Biochemist: The target is a bacterial helix-hairpin-helix DNA-binding motif class 1 domain-containing protein.

Target sequence: MVLSSFAAEEAAKAAPEKAALSGKINVNSATVEQLEMLPRIGTKTAQSIIEYRTQNGPFKRVEDLTNVKGIGEKTLEELKSYIILDGNTTLKRE

Starting minibinder: QFYNMFKSLGLEEETLKELLEAEKDLPPPAMYAIADMIQGVKKGIFKNPKKFLKQFKDEEALETFQRLLKKVSPEGYEIFEREVLNQ

Structure prediction before any mutation:
Amino acid sequence: MVLSSFAAEEAAKAAPEKAALSGKINVNSATVEQLEMLPRIGTKTAQSIIEYRTQNGPFKRVEDLTNVKGIGEKTLEELKSYIILDGNTTLKRE
Amino acid sequence: QFYNMFKSLGLEEETLKELLEAEKDLPPPAMYAIADMIQGVKKGIFKNPKKFLKQFKDEEALETFQRLLKKVSPEGYEIFEREVLNQ
Repeated sequence: MVLSSFAAEEAAKAAPEKAALSGKINVNSATVEQLEMLPRIGTKTAQSIIEYRTQNGPFKRVEDLTNVKGIGEKTLEELKSYIILDGNTTLKRE
Repeated sequence: QFYNMFKSLGLEEETLKELLEAEKDLPPPAMYAIADMIQGVKKGIFKNPKKFLKQFKDEEALETFQRLLKKVSPEGYEIFEREVLNQ
């Protein structure tokens, strides 16, 4: 066994992401990798955010995220508490 | 905003400086397109080539964009050339 039974059990518990997600993400300067940290946001939707930003310039309102394919009102409600439009991204998993 | 984004993408300080200097003359979509190509986001970038080109204030700004894009992402420049310039 590579790990002791205690260490193996704790590693298994931590492997699936139960997101203790904290901090804020600036969607106007975030990278794909940072965007993928958001709940319900996979690679395809993160890329859609990036594409929207390139086509239309920076988001001026958080609500404008619903213009991105893959982000509806339900998804936006889950994301709102993490989103800023100006300032530094501090988003991280614990 | 662009400084922190490009820095998080691992650009050298000299290239960061060039991009930030160019920011004064480049439209935000051009800056985002450069960042997209660095990140490997290459599809859907130039959905409306004429709209993208129209945003440049003059030919010098467009030439600056092309030079910088080619420097940081030769493949990105090939995509731009194919999808926008050869339209």

Structural biologist: Every structure and every effect on binding described here comes from computation rather than measurement.

Biochemist: What does D36L do to the binder?

Structural biologist: It is predicted to weaken binding greatly. Asp36, in the binder's third helix, lies against the target's Ile50 and hydrogen bonds to its Thr54. With leucine there, the binder has no reliable placement. Leucine might suit Ile50, but its side chain cannot supply that hydrogen bond. The starting design remains the reference, the best design so far, on which each mutant is built.

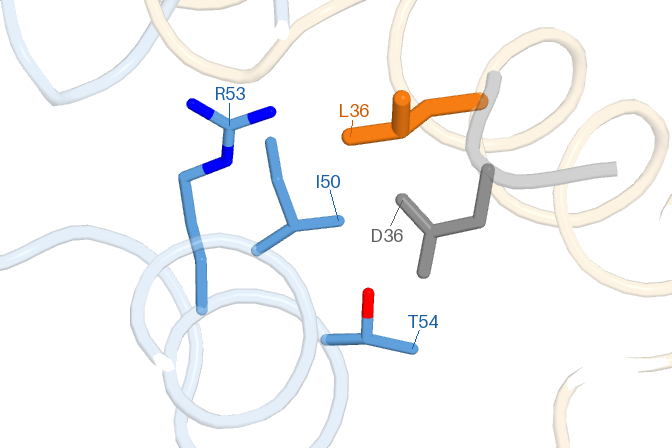
D36L laid onto the reference pose, with the old side chain in gray, the new in orange, and target residues Ile50, Arg53 and Thr54 in blue. Only one of the repeated predictions is pictured each time, with dashes for its possible hydrogen bonds; the description keeps to bonds found in a majority of the models.

Biochemist: What about S8T together with G44N?

Structural biologist: Predicted affinity rises, and this mutant becomes the reference. In the binder's first helix, Ser8 only grazes the target's Thr31, whereas Thr8 rests against it, plausibly through its added methyl group. At binder loop position 44, both glycine and asparagine use their backbone to hydrogen bond to the target's Gln55. The mutations come together, so neither can take the credit alone.

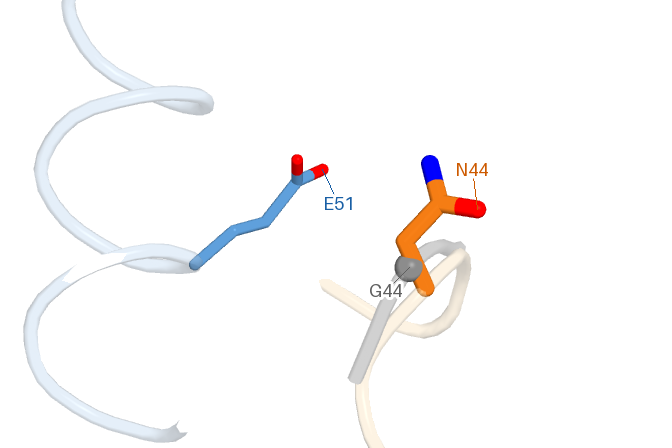
The binder's G44N mutation beside target residue Glu51.

Biochemist: How does Q39R fare on that background?

Structural biologist: It brings a large predicted loss and is dropped. Gln39, in the binder's third helix, contacts the target's Thr31 and hydrogen bonds to the backbone of its Val32. The arginine mutant yields no trustworthy complex. A backbone partner has little freedom to move, so this bond probably depends on glutamine's particular reach and geometry.

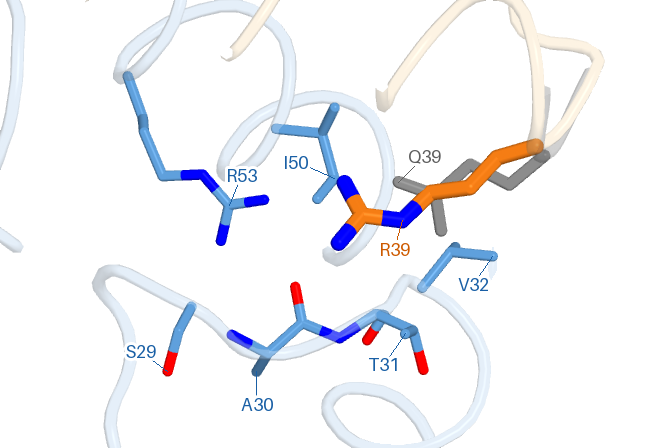
Q39R laid onto the reference pose, near target residues including Thr31, Val32 and Ile50.

Biochemist: And P29F?

Structural biologist: Predicted affinity is essentially unchanged, so the reference keeps proline. Pro29, in the binder's third helix, just brushes the target's Thr54, while phenylalanine reaches across its Gln55, Asn56 and Gly57. The added contact brings no evident benefit, perhaps because this polar patch offers little reward to an aromatic ring.

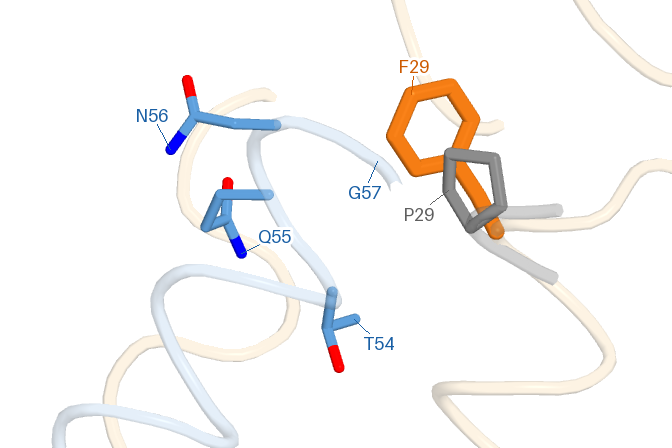
P29F beside target residues Thr54, Gln55, Asn56 and Gly57.

Biochemist: What happens with N4R and D36E combined?

Structural biologist: The pair is predicted to destabilize the complex severely, and neither is kept. In the reference, Asn4 in the binder's first helix hydrogen bonds to the target's Asn88, and Asp36 engages the target's Ile50 and Thr54. The mutant's position on the target is uncertain. Both replacements are longer and could misalign a hydrogen bond, but this mutant cannot separate their effects.

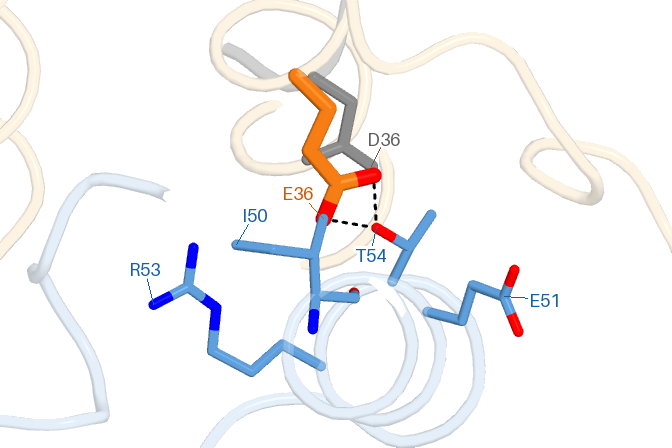
D36E from the double mutant, with target residues Ile50, Glu51, Arg53 and Thr54.

Biochemist: What is the result of D36P with K47P?

Structural biologist: The predicted effect is strongly negative, and the reference stands. The binder's Asp36 normally bonds to the target's Thr54, and its loop residue Lys47 leans on the target's Gln55. No dependable arrangement emerges with the prolines. Proline removes the carboxylate and may distort the third helix, while in the loop it restricts the backbone. Either mutation could be responsible.

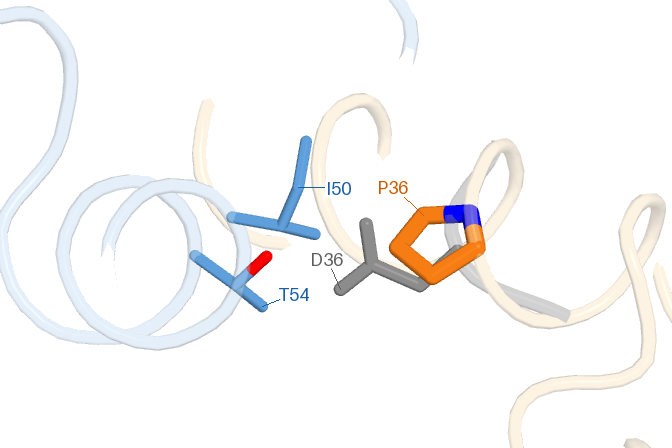
D36P laid onto the reference pose beside target residues Ile50 and Thr54.

Biochemist: And D36E by itself?

Structural biologist: Predicted affinity falls sharply, so aspartate stays. The binder can no longer be placed with confidence, even though glutamate keeps the charge. This suggests that the site at the target's Ile50 and Thr54 needs aspartate's short reach as well as its polarity. D36E is thus sufficient for a loss like that of the earlier pair, which leaves the effect of N4R unknown.

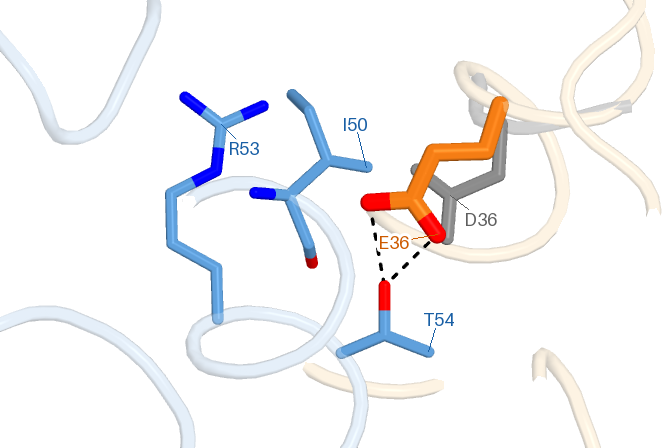
D36E alone, with target residues Ile50, Arg53 and Thr54.

Biochemist: What does F46N do?

Structural biologist: It is predicted to weaken binding greatly and is set aside. Phe46, in a binder loop, has only marginal contact with the target's Gln55, yet the mutant has no well-defined binding mode. The contacts do not explain this. The ring may support the binder's own structure, which a small polar side chain could fail to do.

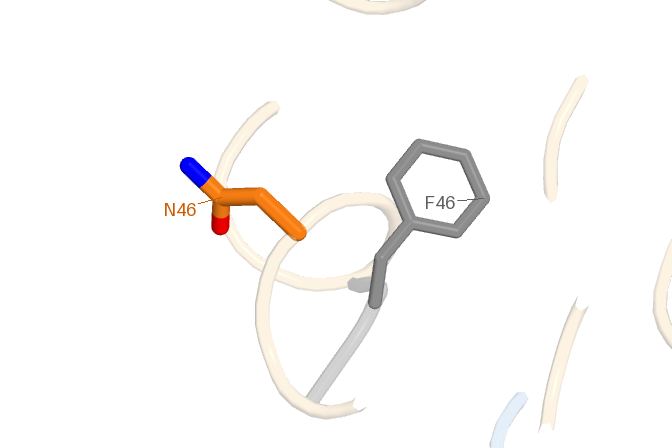
The binder's F46N mutation, with no target residue close enough to be drawn.

Biochemist: How about Y32L plus A33Q?

Structural biologist: That is a large predicted loss, leaving the reference as it is. Both sit in the binder's third helix. Tyr32 hydrogen bonds to the backbone of the target's Asn28 and nestles against its Arg53, Thr54 and Gly57, while Ala33 scarcely reaches that same Thr54. The mutant's interface is unresolved. Leucine lacks both the ring and the hydroxyl, and glutamine adds bulk, so either could contribute.

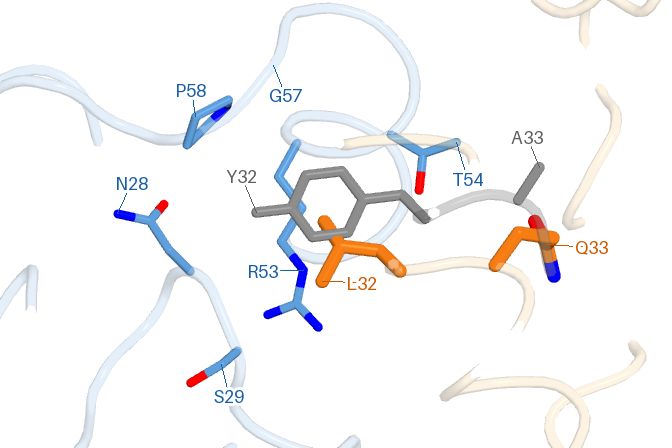
Y32L and A33Q among target residues including Asn28, Arg53, Thr54 and Gly57.

Biochemist: What comes of M5V with F46Y?

Structural biologist: The predicted effect is negative, and neither is carried forward. In the binder's first helix, Val5 still meets the target's Ser29, as methionine does. In the binder's loop, Tyr46 has no consistent target contact, where phenylalanine skims Gln55. Elsewhere, the binder's Asp36 loses contact with the target's Ile50, and the backbone of its Ile45 loses a hydrogen bond to the target's Gln55. The interface seems to shift, though either mutation could cause that.

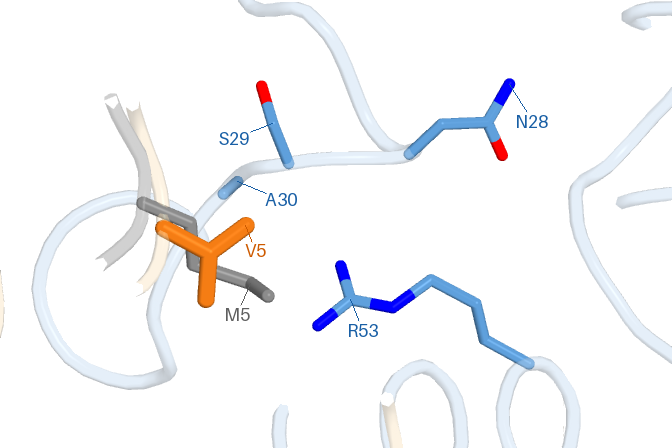
M5V beside target residues Asn28, Ser29, Ala30 and Arg53.

Biochemist: What about Q39N?

Structural biologist: It is predicted to destabilize the complex greatly, so glutamine stays. Asparagine keeps the amide but is a methylene shorter, and no convincing bound structure results. It probably cannot span the gap to the backbone of the target's Val32. Together with Q39R, this suggests that the position needs a hydrogen-bonding group at a specific distance.

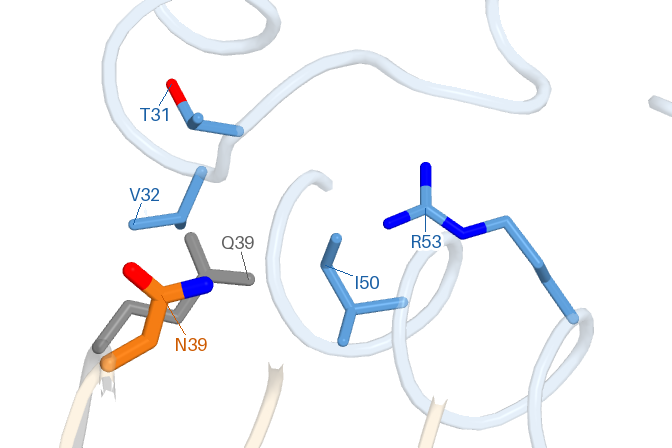
Q39N laid onto the reference pose, with target residues Thr31, Val32, Ile50 and Arg53.

Biochemist: And A33Y?

Structural biologist: Predicted affinity falls steeply, and the mutant is discarded. The binder's Ala33 makes only glancing contact with the target's Thr54, and tyrosine leaves the docking uncertain. Position 33 lies near the binder's Tyr32 and Asp36, so a large side chain may keep those neighbors from seating properly.

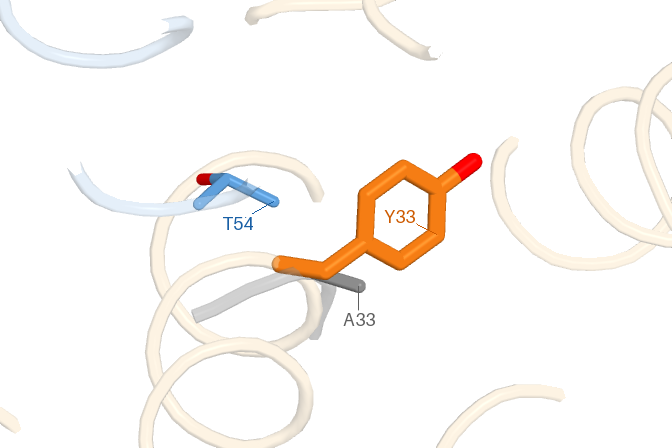
A33Y next to target residue Thr54.

Biochemist: What does M5L do?

Structural biologist: It is predicted to strengthen binding greatly, and this mutant is now the reference. Like methionine, the binder's Leu5 rests against the target's Ser29, and the binder's Tyr32 gains contact with the target's Pro58. Leucine is less flexible than methionine and reaches farther than valine, so it may seat the first helix better. That is an inference, since the contacts change little for so large a gain.

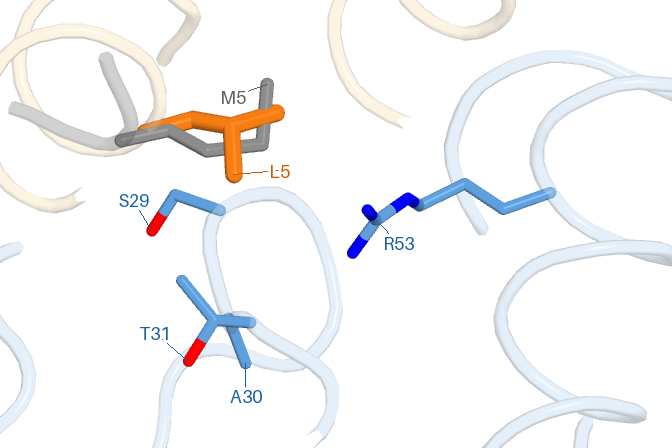
M5L beside target residues Ser29, Ala30, Thr31 and Arg53.

Biochemist: What if T8S and N44G now restore the starting residues at those positions?

Structural biologist: The result is a predicted loss, so the binder keeps Thr8 and Asn44. Thr8 sits against the target's Thr31, whereas serine only brushes the target's Thr31 and Gln34. In this reference, Asn44 also contacts the target's Glu51. Glycine gives that up while keeping its backbone bond to the target's Gln55. The pair therefore still helps alongside the binder's Leu5, although their shares remain unknown.

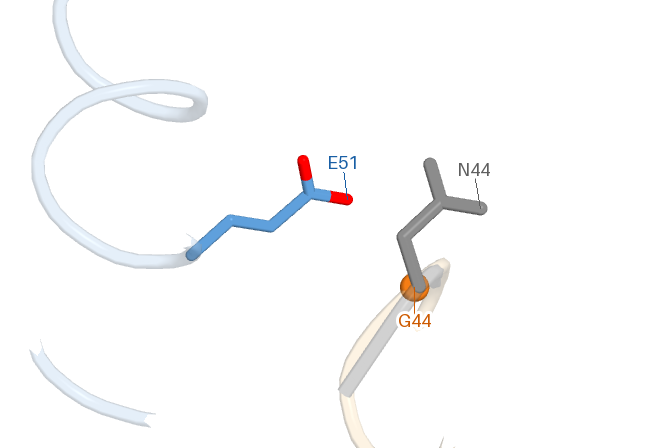
The binder's N44G mutation beside target residue Glu51.

Biochemist: How does A33R fare?

Structural biologist: Its predicted effect is strongly negative, and alanine is retained. Where alanine grazes the target's Thr54, arginine merely grazes Thr54 and Gln55. Meanwhile, the binder's Tyr32 loses the target's Gly57 and Pro58, and the binder's Gln1 loses its hydrogen bond to the backbone of the target's Leu85. Bulk here appears to disturb the wider interface, which also fits the tyrosine mutant and the pair containing A33Q.

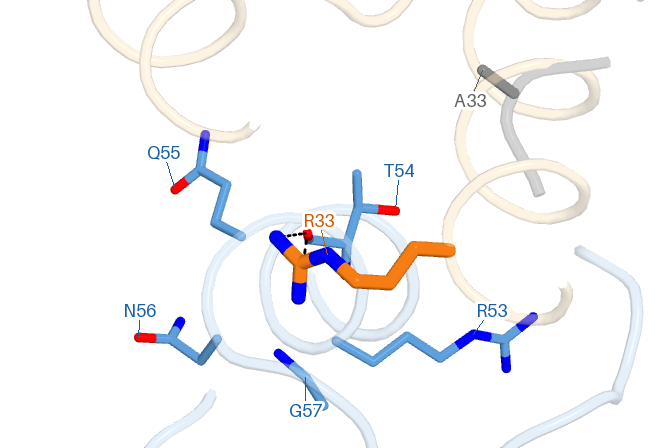
A33R with the reference binder laid onto the mutant's pose, near target residues Arg53 through Gly57.

Biochemist: What about L5R with K43H?

Structural biologist: Together they are predicted to weaken binding severely, and neither is adopted. The binder's Leu5 lies against the target's Ser29, while its loop residue Lys43 hardly contacts the target's Glu51. The mutant finds no reliable fit. A long, charged side chain in leucine's place is a plausible cause, but K43H cannot be excluded.

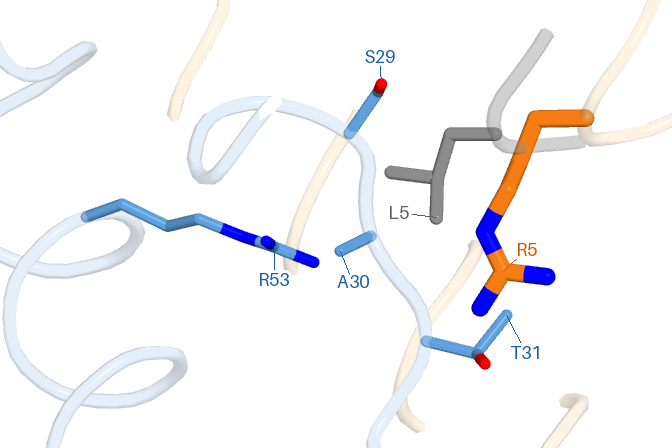
L5R near target residues Ser29, Ala30, Thr31 and Arg53.

Biochemist: And Y32D?

Structural biologist: It gives a large predicted loss, so the reference holds. The binder's Tyr32 spreads across the target's Arg53, Thr54, Gly57 and Pro58 and bonds to the backbone of its Asn28. With aspartate, the complex is poorly defined. A short carboxylate probably can neither cover that surface nor reach the backbone, whatever attraction the nearby arginine might offer.

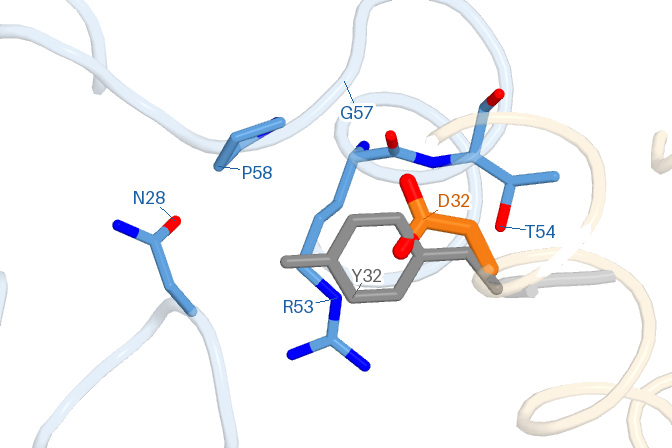
Y32D laid onto the reference pose, with target residues Asn28, Arg53, Thr54, Gly57 and Pro58.

Biochemist: Which design comes out best overall?

Structural biologist: The one carrying M5L, S8T and G44N, which shows a large predicted gain over the start and a confidently modelled interface.

Final sequence: QFYNLFKTLGLEEETLKELLEAEKDLPPPAMYAIADMIQGVKKNIFKNPKKFLKQFKDEEALETFQRLLKKVSPEGYEIFEREVLNQ

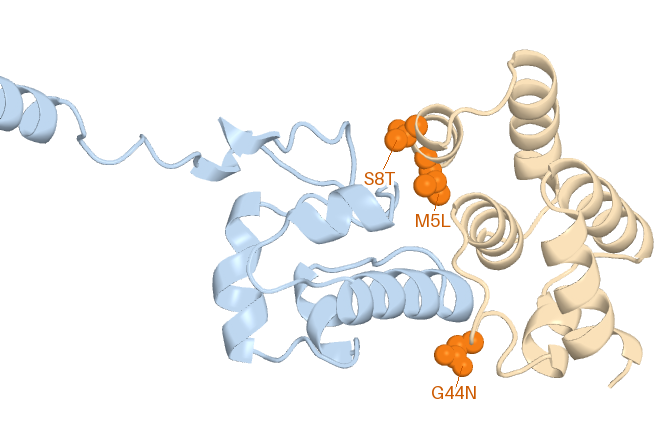
The whole final complex, with the target in pale blue, the binder in pale orange, and side chains that differ from the start as orange spheres.

Biochemist: So what does this target want from a binder?

Structural biologist: The predictions favor a precisely fitted third helix. Tyr32 supplies a ring and a hydroxyl for the target's surface around Asn28 and Gly57. Asp36 offers a short carboxylate to the target's Thr54, and Gln39 an amide that reaches the backbone of the target's Val32.

In the binder's first helix, they favor leucine at position 5, against the target's Ser29, and Thr8, which joins Leu9 against the target's Thr31. The support for Thr8 comes only in combination with the binder's Asn44, which meets the target's Glu51. The model also has the binder's Gln1 and Asn4 hydrogen bonding to target loops, and its Asn44, Ile45 and Lys51 to the target's Gln55, though the value of those bonds is not isolated.

The predictions argue against enlarging the binder's Ala33, trading its Tyr32 or Phe46 for a small polar residue, or changing side-chain length at positions 36 and 39, even with the same functional group. Simply adding surface, as phenylalanine does at position 29, brings no predicted gain.